Client: The target is the HTH HARE-type domain of the probable DNA-directed RNA polymerase subunit delta from Limosilactobacillus reuteri subsp. reuteri.

Target sequence: LSMIEVAHAILAHHGKAMAFVDLTNEVQQYLGKSDEEIRERLAQFYTDLNVDGSFISLGDNTWGLRAW

Starting antibody Fv: VH: QVQLVQSGAEVKKPGASVKVSCKGSGYTSLDYLTHWVRQAPGQRLEWIGEILQANGFPKYNQKFKGRVTLTVDISASTAYMELSSLRSEDTAVYYCARDDILSSKQTGLDIWGQGTLVTVSS VL: DVVMTQSPLSLPVTPGEPASISCRSSQSLLHSGGFTTLNWYLQKPGQSPQLLIYGVSNRASGVPDRFSGSGSGTDFTLKISRVEAEDVGVYYCMQNFNGRYTFGQGTKVEIK

Backbone model:
Amino acid sequence: LSMIEVAHAILAHHGKAMAFVDLTNEVQQYLGKSDEEIRERLAQFYTDLNVDGSFISLGDNTWGLRAW
Amino acid sequence: QVQLVQSGAEVKKPGASVKVSCKGSGYTSLDYLTHWVRQAPGQRLEWIGEILQANGFPKYNQKFKGRVTLTVDISASTAYMELSSLRSEDTAVYYCARDDILSSKQTGLDIWGQGTLVTVSS
Amino acid sequence: DVVMTQSPLSLPVTPGEPASISCRSSQSLLHSGGFTTLNWYLQKPGQSPQLLIYGVSNRASGVPDRFSGSGSGTDFTLKISRVEAEDVGVYYCMQNFNGRYTFGQGTKVEIK
């Protein structure tokens, strides 16, 4: 599973907006990735959240699903 | 420690372009946003846009889209703002500011550059 | 865009006395999850803005506890319990609801 696919599931389950750092930590935990592996992907993950139509930035780097 | 240092003042004629630089130092990571904000004399602060330092992904205030271009030089830890088709009302101090996307405190624009005066006059 | 309206725009104060600055937004700043995206900045004479308060009420690092923020929804307040000479400058509120940043007009605090 990609980081963006896992992020979608986490937000859907959580039902509320999440700070980027908290969302990233939960994605890392689910995927079982090291800090190094996640750091290498952070910029692309942030970019994917912005360009994917399923996500919306709510301000202060806080993320939710557009469907809400 | 963490600092943003901007390029010097510019004087431009109407219709010209200006490119302001913002060099970051003291960072261990490029996972931060560089924002651009301006302040015209006697006016409120106005947000121009932001760019992710790590890969150059930009977002713009719609008011400026089409006249502003944000870029980065990743190896130099530097962000740039270029504003084209300058008018006298673009006379302002232009600031860069940092937003650390990994910060759990969600402080927003917490570190600011010293500002760059851009004067547009005929 | 969300319009931020500050009052007063000019606030002459006597050192040692309290000061209060109001900021009102044209729409609620409360997100799902309980986040409210309201910051306060101080721009001292000749300087760039500096962060004082983030998230309505949280003091930024190094900010004295005489500064406090409060409010909810559309109405927010910055208070200085005892103004000091170093507190002079222009105070701005800022919101970034939905990633779109707007600032208040500024409140100039000066010693009378």

Consultant: Every structure and binding outcome here is a prediction from a modeled interface, not a measurement.

Client: Numbering each chain sequentially, does VH L109I with VL G33N/F35Y/N96E disrupt association with the target?

Consultant: No, predicted association is about the same, so the start remains the reference. VL Glu96 gains a hydrogen bond to target Ser57, but trades the bond to target Asp60's side chain for a like-charge encounter. VL Asn33 reaches target Lys16, VL Tyr35 keeps phenylalanine's contacts, and VH Ile109 makes no steady contact. Gains and losses may cancel.

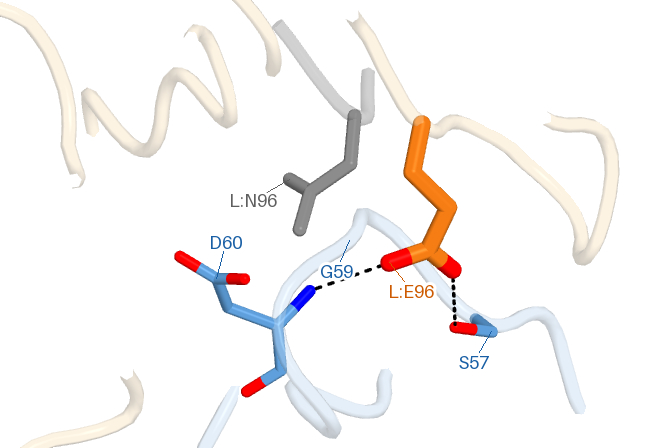
VL N96E beside target Ser57, Gly59 and Asp60, with the old side chain gray, the new orange and the target blue. The close-ups each come from a single predicted structure, whose polar contacts are dashed; the discussion ignores those that don't recur across predictions.

Client: What would you expect from VH D31Y with VL G33N/N96E?

Consultant: Expect weaker binding, likely. Where aspartate met only target Leu42, VH Tyr31 also covers target Arg39 and Ala43, bonding to the arginine's backbone. VL Asn33 gains contacts too. Repulsion between VL Glu96 and target Asp60 may contribute, but the contacts don't clearly explain the decline.

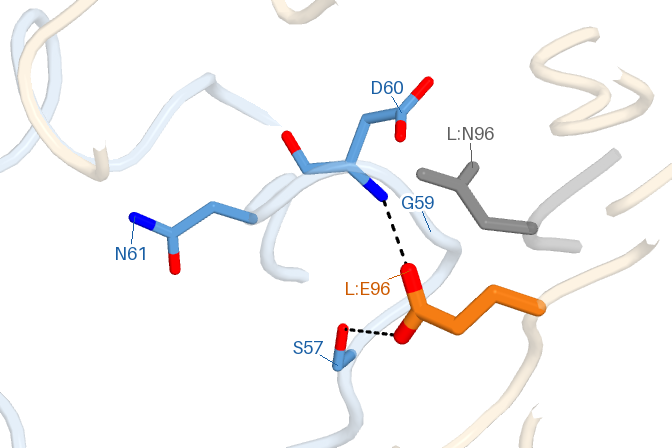
VL N96E with target Ser57, Gly59, Asp60 and Asn61.

Client: How does VH F57N/Q106V with VL H31L/N98Y alter the interaction?

Consultant: The predicted interaction is greatly diminished. VH Phe57 spans target Thr47, Asn50 and Val51, whereas asparagine reaches only the threonine. VH Val106 loses glutamine's hydrogen bonds to target Asp60 and Thr62, and VL Leu31 loses histidine's bond to target Leu58's backbone. These losses probably outweigh the added packing of VL Tyr98.

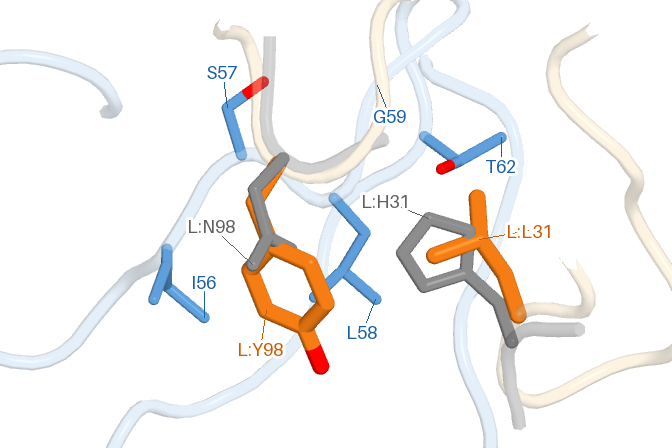
VL H31L/N98Y with target Ile56, Ser57, Leu58, Gly59 and Thr62.

Client: Is binding preserved, improved or reduced following VH L52V/N55E with VL T37I?

Consultant: Sharply reduced in the prediction, and the pose shifts. VH Glu55 loses asparagine's hydrogen bond to target Thr47, VL Ile37 loses contact with target Gly59, and VH Ile101 leaves target Phe20 and Tyr46. Small polar residues may fit the first two sites better, though no mutation is isolated.

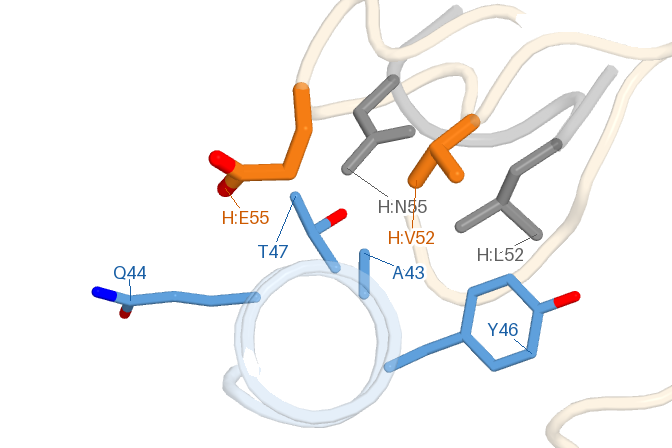
VH L52V/N55E with target Ala43, Gln44, Tyr46 and Thr47.

Client: Evaluate the effect of VH D31Y with VL G33N/F35Y/N96E on affinity.

Consultant: Predicted affinity increases, making this the reference. Only VL F35Y separates it from the second trial, so tyrosine helps in this background, probably because its hydroxyl gives target Asp60 a hydrogen bond that phenylalanine cannot. In the first trial, that tyrosine makes no such bond. VH Tyr31 again spreads across the target helix.

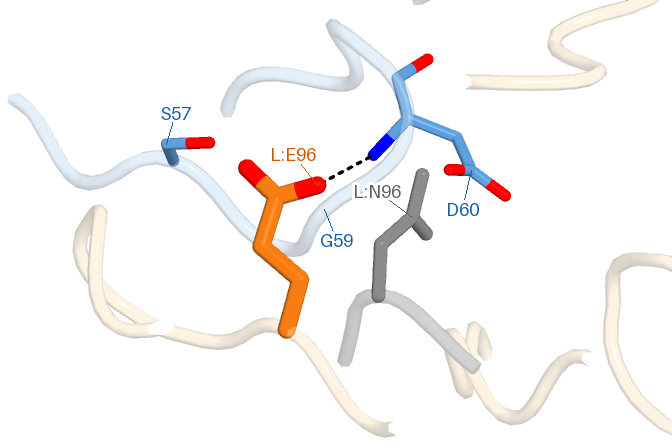
VL N96E with target Ser57, Gly59 and Asp60.

Client: Does VH S29N/L33V with VL T37S disrupt association?

Consultant: No, modeled association is essentially unaffected, and the reference stands. VH Val33 rests against target Tyr46 as leucine did, and VH Asn29 only grazes target Arg39. VL Ser37 exchanges threonine's bonds to the backbone of target Leu58 and Gly59 for one to target Asp60, plausibly an even trade.

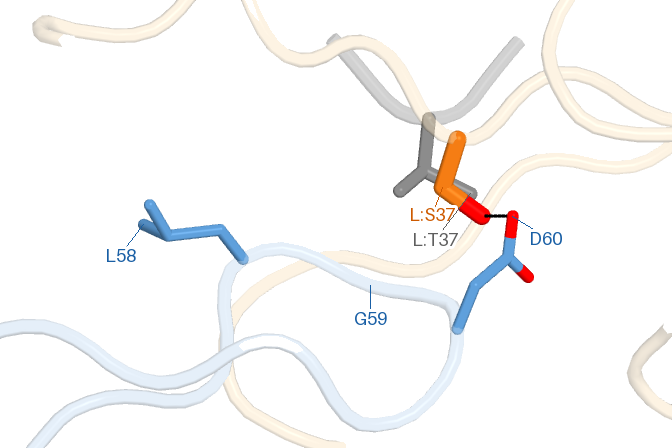
VL T37S with target Leu58, Gly59 and Asp60.

Client: What would you expect from VH Y31A with VL Y35L?

Consultant: Expect much weaker binding. VH Ala31 gives up tyrosine's hold on target Arg39, Leu42 and Ala43. VL Leu35 cannot hydrogen-bond to target Asp60 and hardly reaches target Thr62. Each site loses a ring and a hydroxyl, so either could contribute.

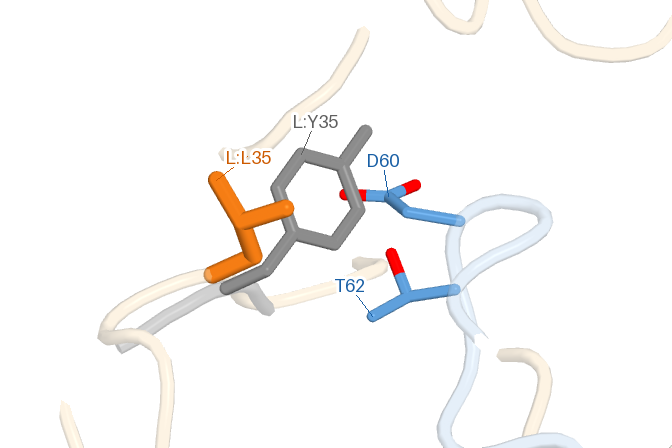
VL Y35L with target Asp60 and Thr62, the old binder laid onto the new pose.

Client: How does VH T107H with VL N39Y/N98Y alter the interaction?

Consultant: It leaves the predicted interaction about level, so nothing is adopted. VH His107 gains a hydrogen bond to target Asp60 as VL Tyr39 loses one, perhaps balancing out. VL Tyr98 adds packing against target Leu58 but gives up bonds to target Ser57 and Arg66.

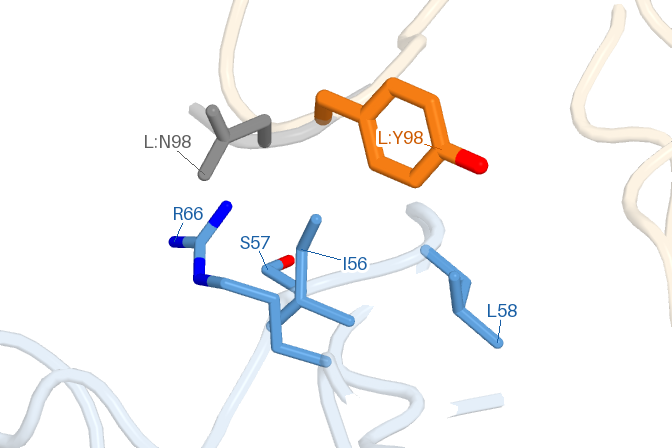
VL N98Y with target Ile56, Ser57, Leu58 and Arg66.

Client: Is binding preserved, improved or reduced following VH S103A with VL G99N?

Consultant: Improved in the prediction, and this becomes the reference. VH Ala103 skims target Val21 as serine did, while VL Asn99 brushes target Asn50 as well as Ser57. Elsewhere, VL Asn33 picks up target Gly15. Such marginal changes don't explain the gain.

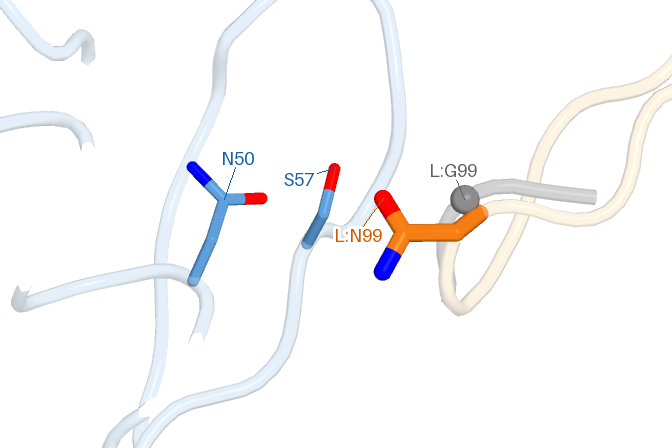
VL G99N with target Asn50 and Ser57.

Client: Evaluate the effect of VH L33V/P58T on affinity.

Consultant: There is no discernible effect on computed affinity, and the reference stays. VH Val33 again keeps the contact with target Tyr46, suggesting a shorter aliphatic side chain suffices against that ring. VH position 58 has no lasting target contact with either residue.

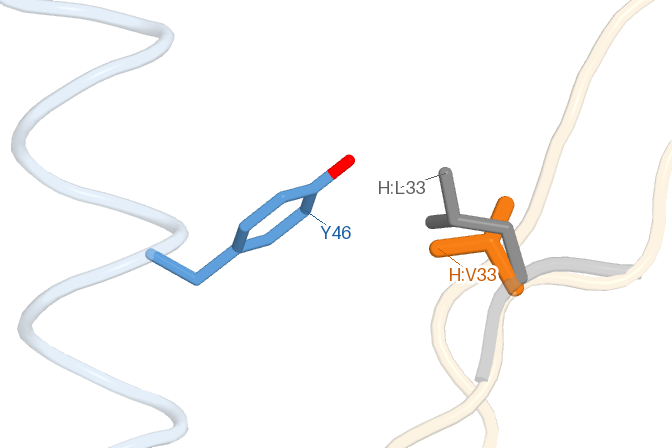
VH L33V with target Tyr46.

Client: Does VH L33V with VL T37S disrupt association?

Consultant: No, predicted association holds roughly steady, and neither mutation is kept. VH Val33 still meets target Tyr46. VL Ser37 replaces backbone bonds along target Leu58 to Asp60 with a bond to the aspartate's side chain. Retaining a small hydroxyl residue may make that tolerable.

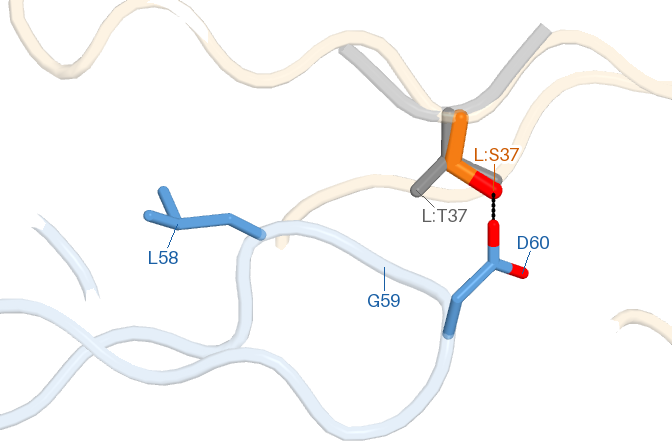
VL T37S beside target Leu58, Gly59 and Asp60.

Client: What would you expect from VH F57G/Q106G with VL T37A?

Consultant: Expect far weaker binding. VH Gly57 leaves target Thr47, Asn50 and Val51 without the phenyl ring, and VH Gly106 loses the bond to target Thr62. VL Ala37 still touches target Gly59 and Asp60 but loses threonine's hydrogen bonds. Both trials removing VH Phe57 fare badly, which suggests it matters without isolating it.

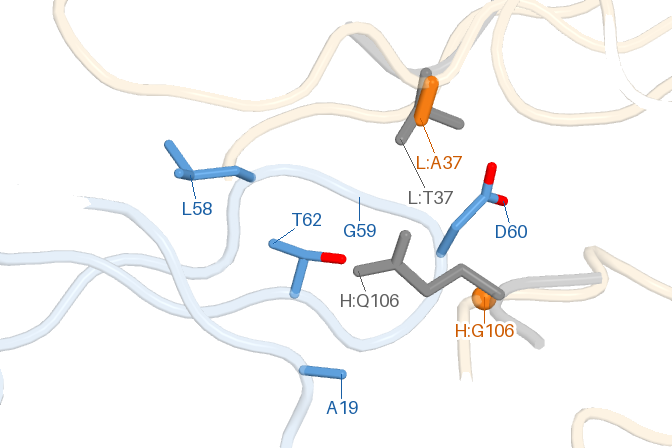
VL T37A and VH Q106G with target Ala19, Leu58, Gly59, Asp60 and Thr62.

Client: How does VH Y31I with VL T37H alter the interaction?

Consultant: The modeled interaction is diminished. VH Ile31 retains packing against target Leu42 and Ala43 but loses the bond to target Arg39's backbone. VL His37 keeps most of threonine's contacts and bonds to target Asp60's side chain. The missing tyrosine hydroxyl or histidine's bulk could be responsible.

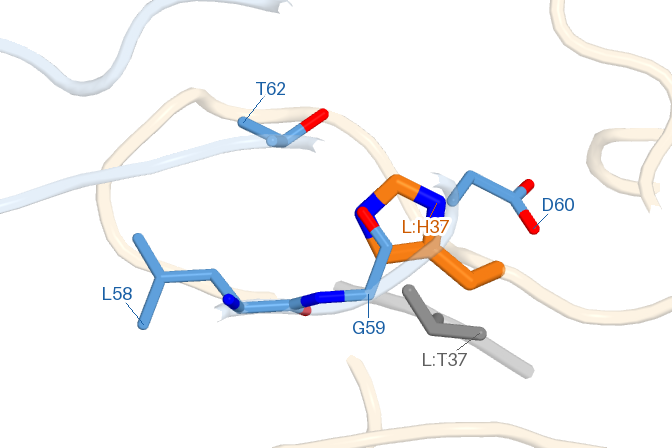
VL T37H with target Leu58, Gly59, Asp60 and Thr62.

Client: Is binding preserved, improved or reduced following VH Q106D with VL T37S/R100Q?

Consultant: Predicted binding is improved, giving a new reference. VH Asp106 drops glutamine's contacts with target Ala19, Asp60 and Thr62, but its loop engages differently: VH Asp99 and Asp100 bond to target Asn61 in place of VH Ile101, and VH Thr107 meets target Asp60. VL Ser37 repeats its earlier trade, and VL position 100 has no steady contact before or after. The loop's new contacts may explain the gain, but no single mutation earns the credit.

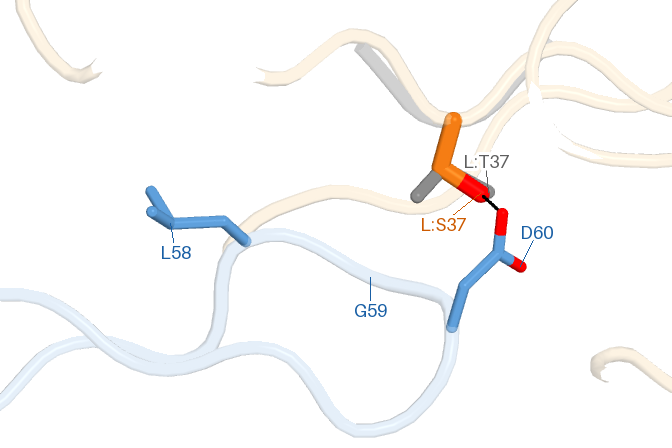
VL T37S alongside target Leu58, Gly59 and Asp60.

Client: Evaluate the effect of VH N55F/A103H on affinity.

Consultant: Predicted affinity decreases greatly. In the reference, VH Asn55 lies against target Ala43 and hydrogen-bonds to target Thr47, while VH Ala103 grazes target Asn61. Phenylalanine cannot make that bond, and both replacements add bulk, but the new pose is too uncertain to support an explanation.

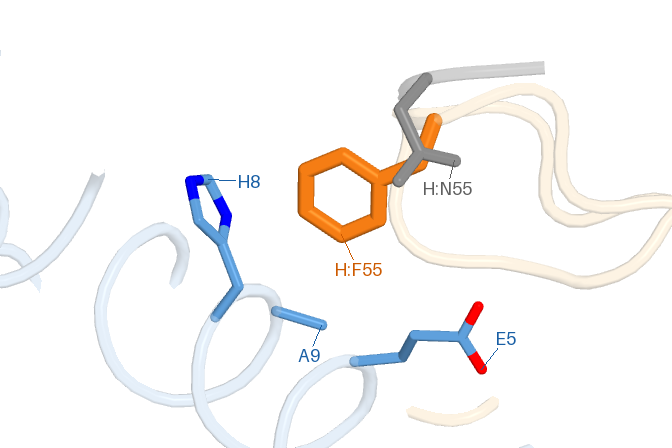
VH N55F with target Glu5, His8 and Ala9, the old binder laid onto the new pose.

Client: Which design is best overall?

Consultant: The one carrying VH D31Y/S103A/Q106D and VL G33N/F35Y/T37S/N96E/G99N/R100Q. It is predicted to bind far better than the start, with a confidently modeled interface.

Final sequences: VH: QVQLVQSGAEVKKPGASVKVSCKGSGYTSLYYLTHWVRQAPGQRLEWIGEILQANGFPKYNQKFKGRVTLTVDISASTAYMELSSLRSEDTAVYYCARDDILASKDTGLDIWGQGTLVTVSS VL: DVVMTQSPLSLPVTPGEPASISCRSSQSLLHSNGYTSLNWYLQKPGQSPQLLIYGVSNRASGVPDRFSGSGSGTDFTLKISRVEAEDVGVYYCMQEFNNQYTFGQGTKVEIK

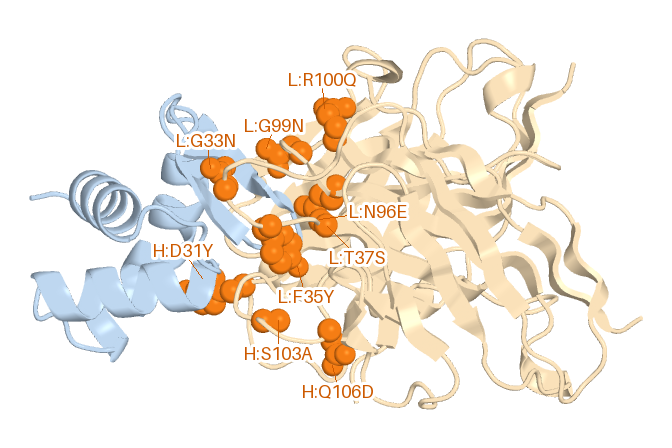
The final complex, with the target pale blue, the binder pale orange and side chains that differ from the start as orange spheres.

Client: What does this target want from a binder?

Consultant: Along the target helix from Arg39 to Val51, the predictions favor nonpolar packing supported by hydrogen bonds. That means aromatic VH Tyr31 and Phe57, aliphatic VH Leu52, Ile101 and Leu102, and leucine or valine at VH position 33. Polar VH Asn55 and Lys59 bond to target Thr47 and Asn50.

Around target Asp60, they favor hydrogen-bond donors: VL Tyr35, the best-isolated gain, VL Asn39, and serine or threonine at VL position 37. Nearby, VH Asp99 and Asp100 hold target Asn61, and VL Asn98 pairs with target Ser57's backbone. VL Glu96 is carried along despite its charge, with no evidence that it helps alone.

The predictions disfavor designs that strip those aromatic rings, replace VH Asn55 with something larger, or remove the hydroxyl at VL position 37, although each warning rests on mutations made in combination.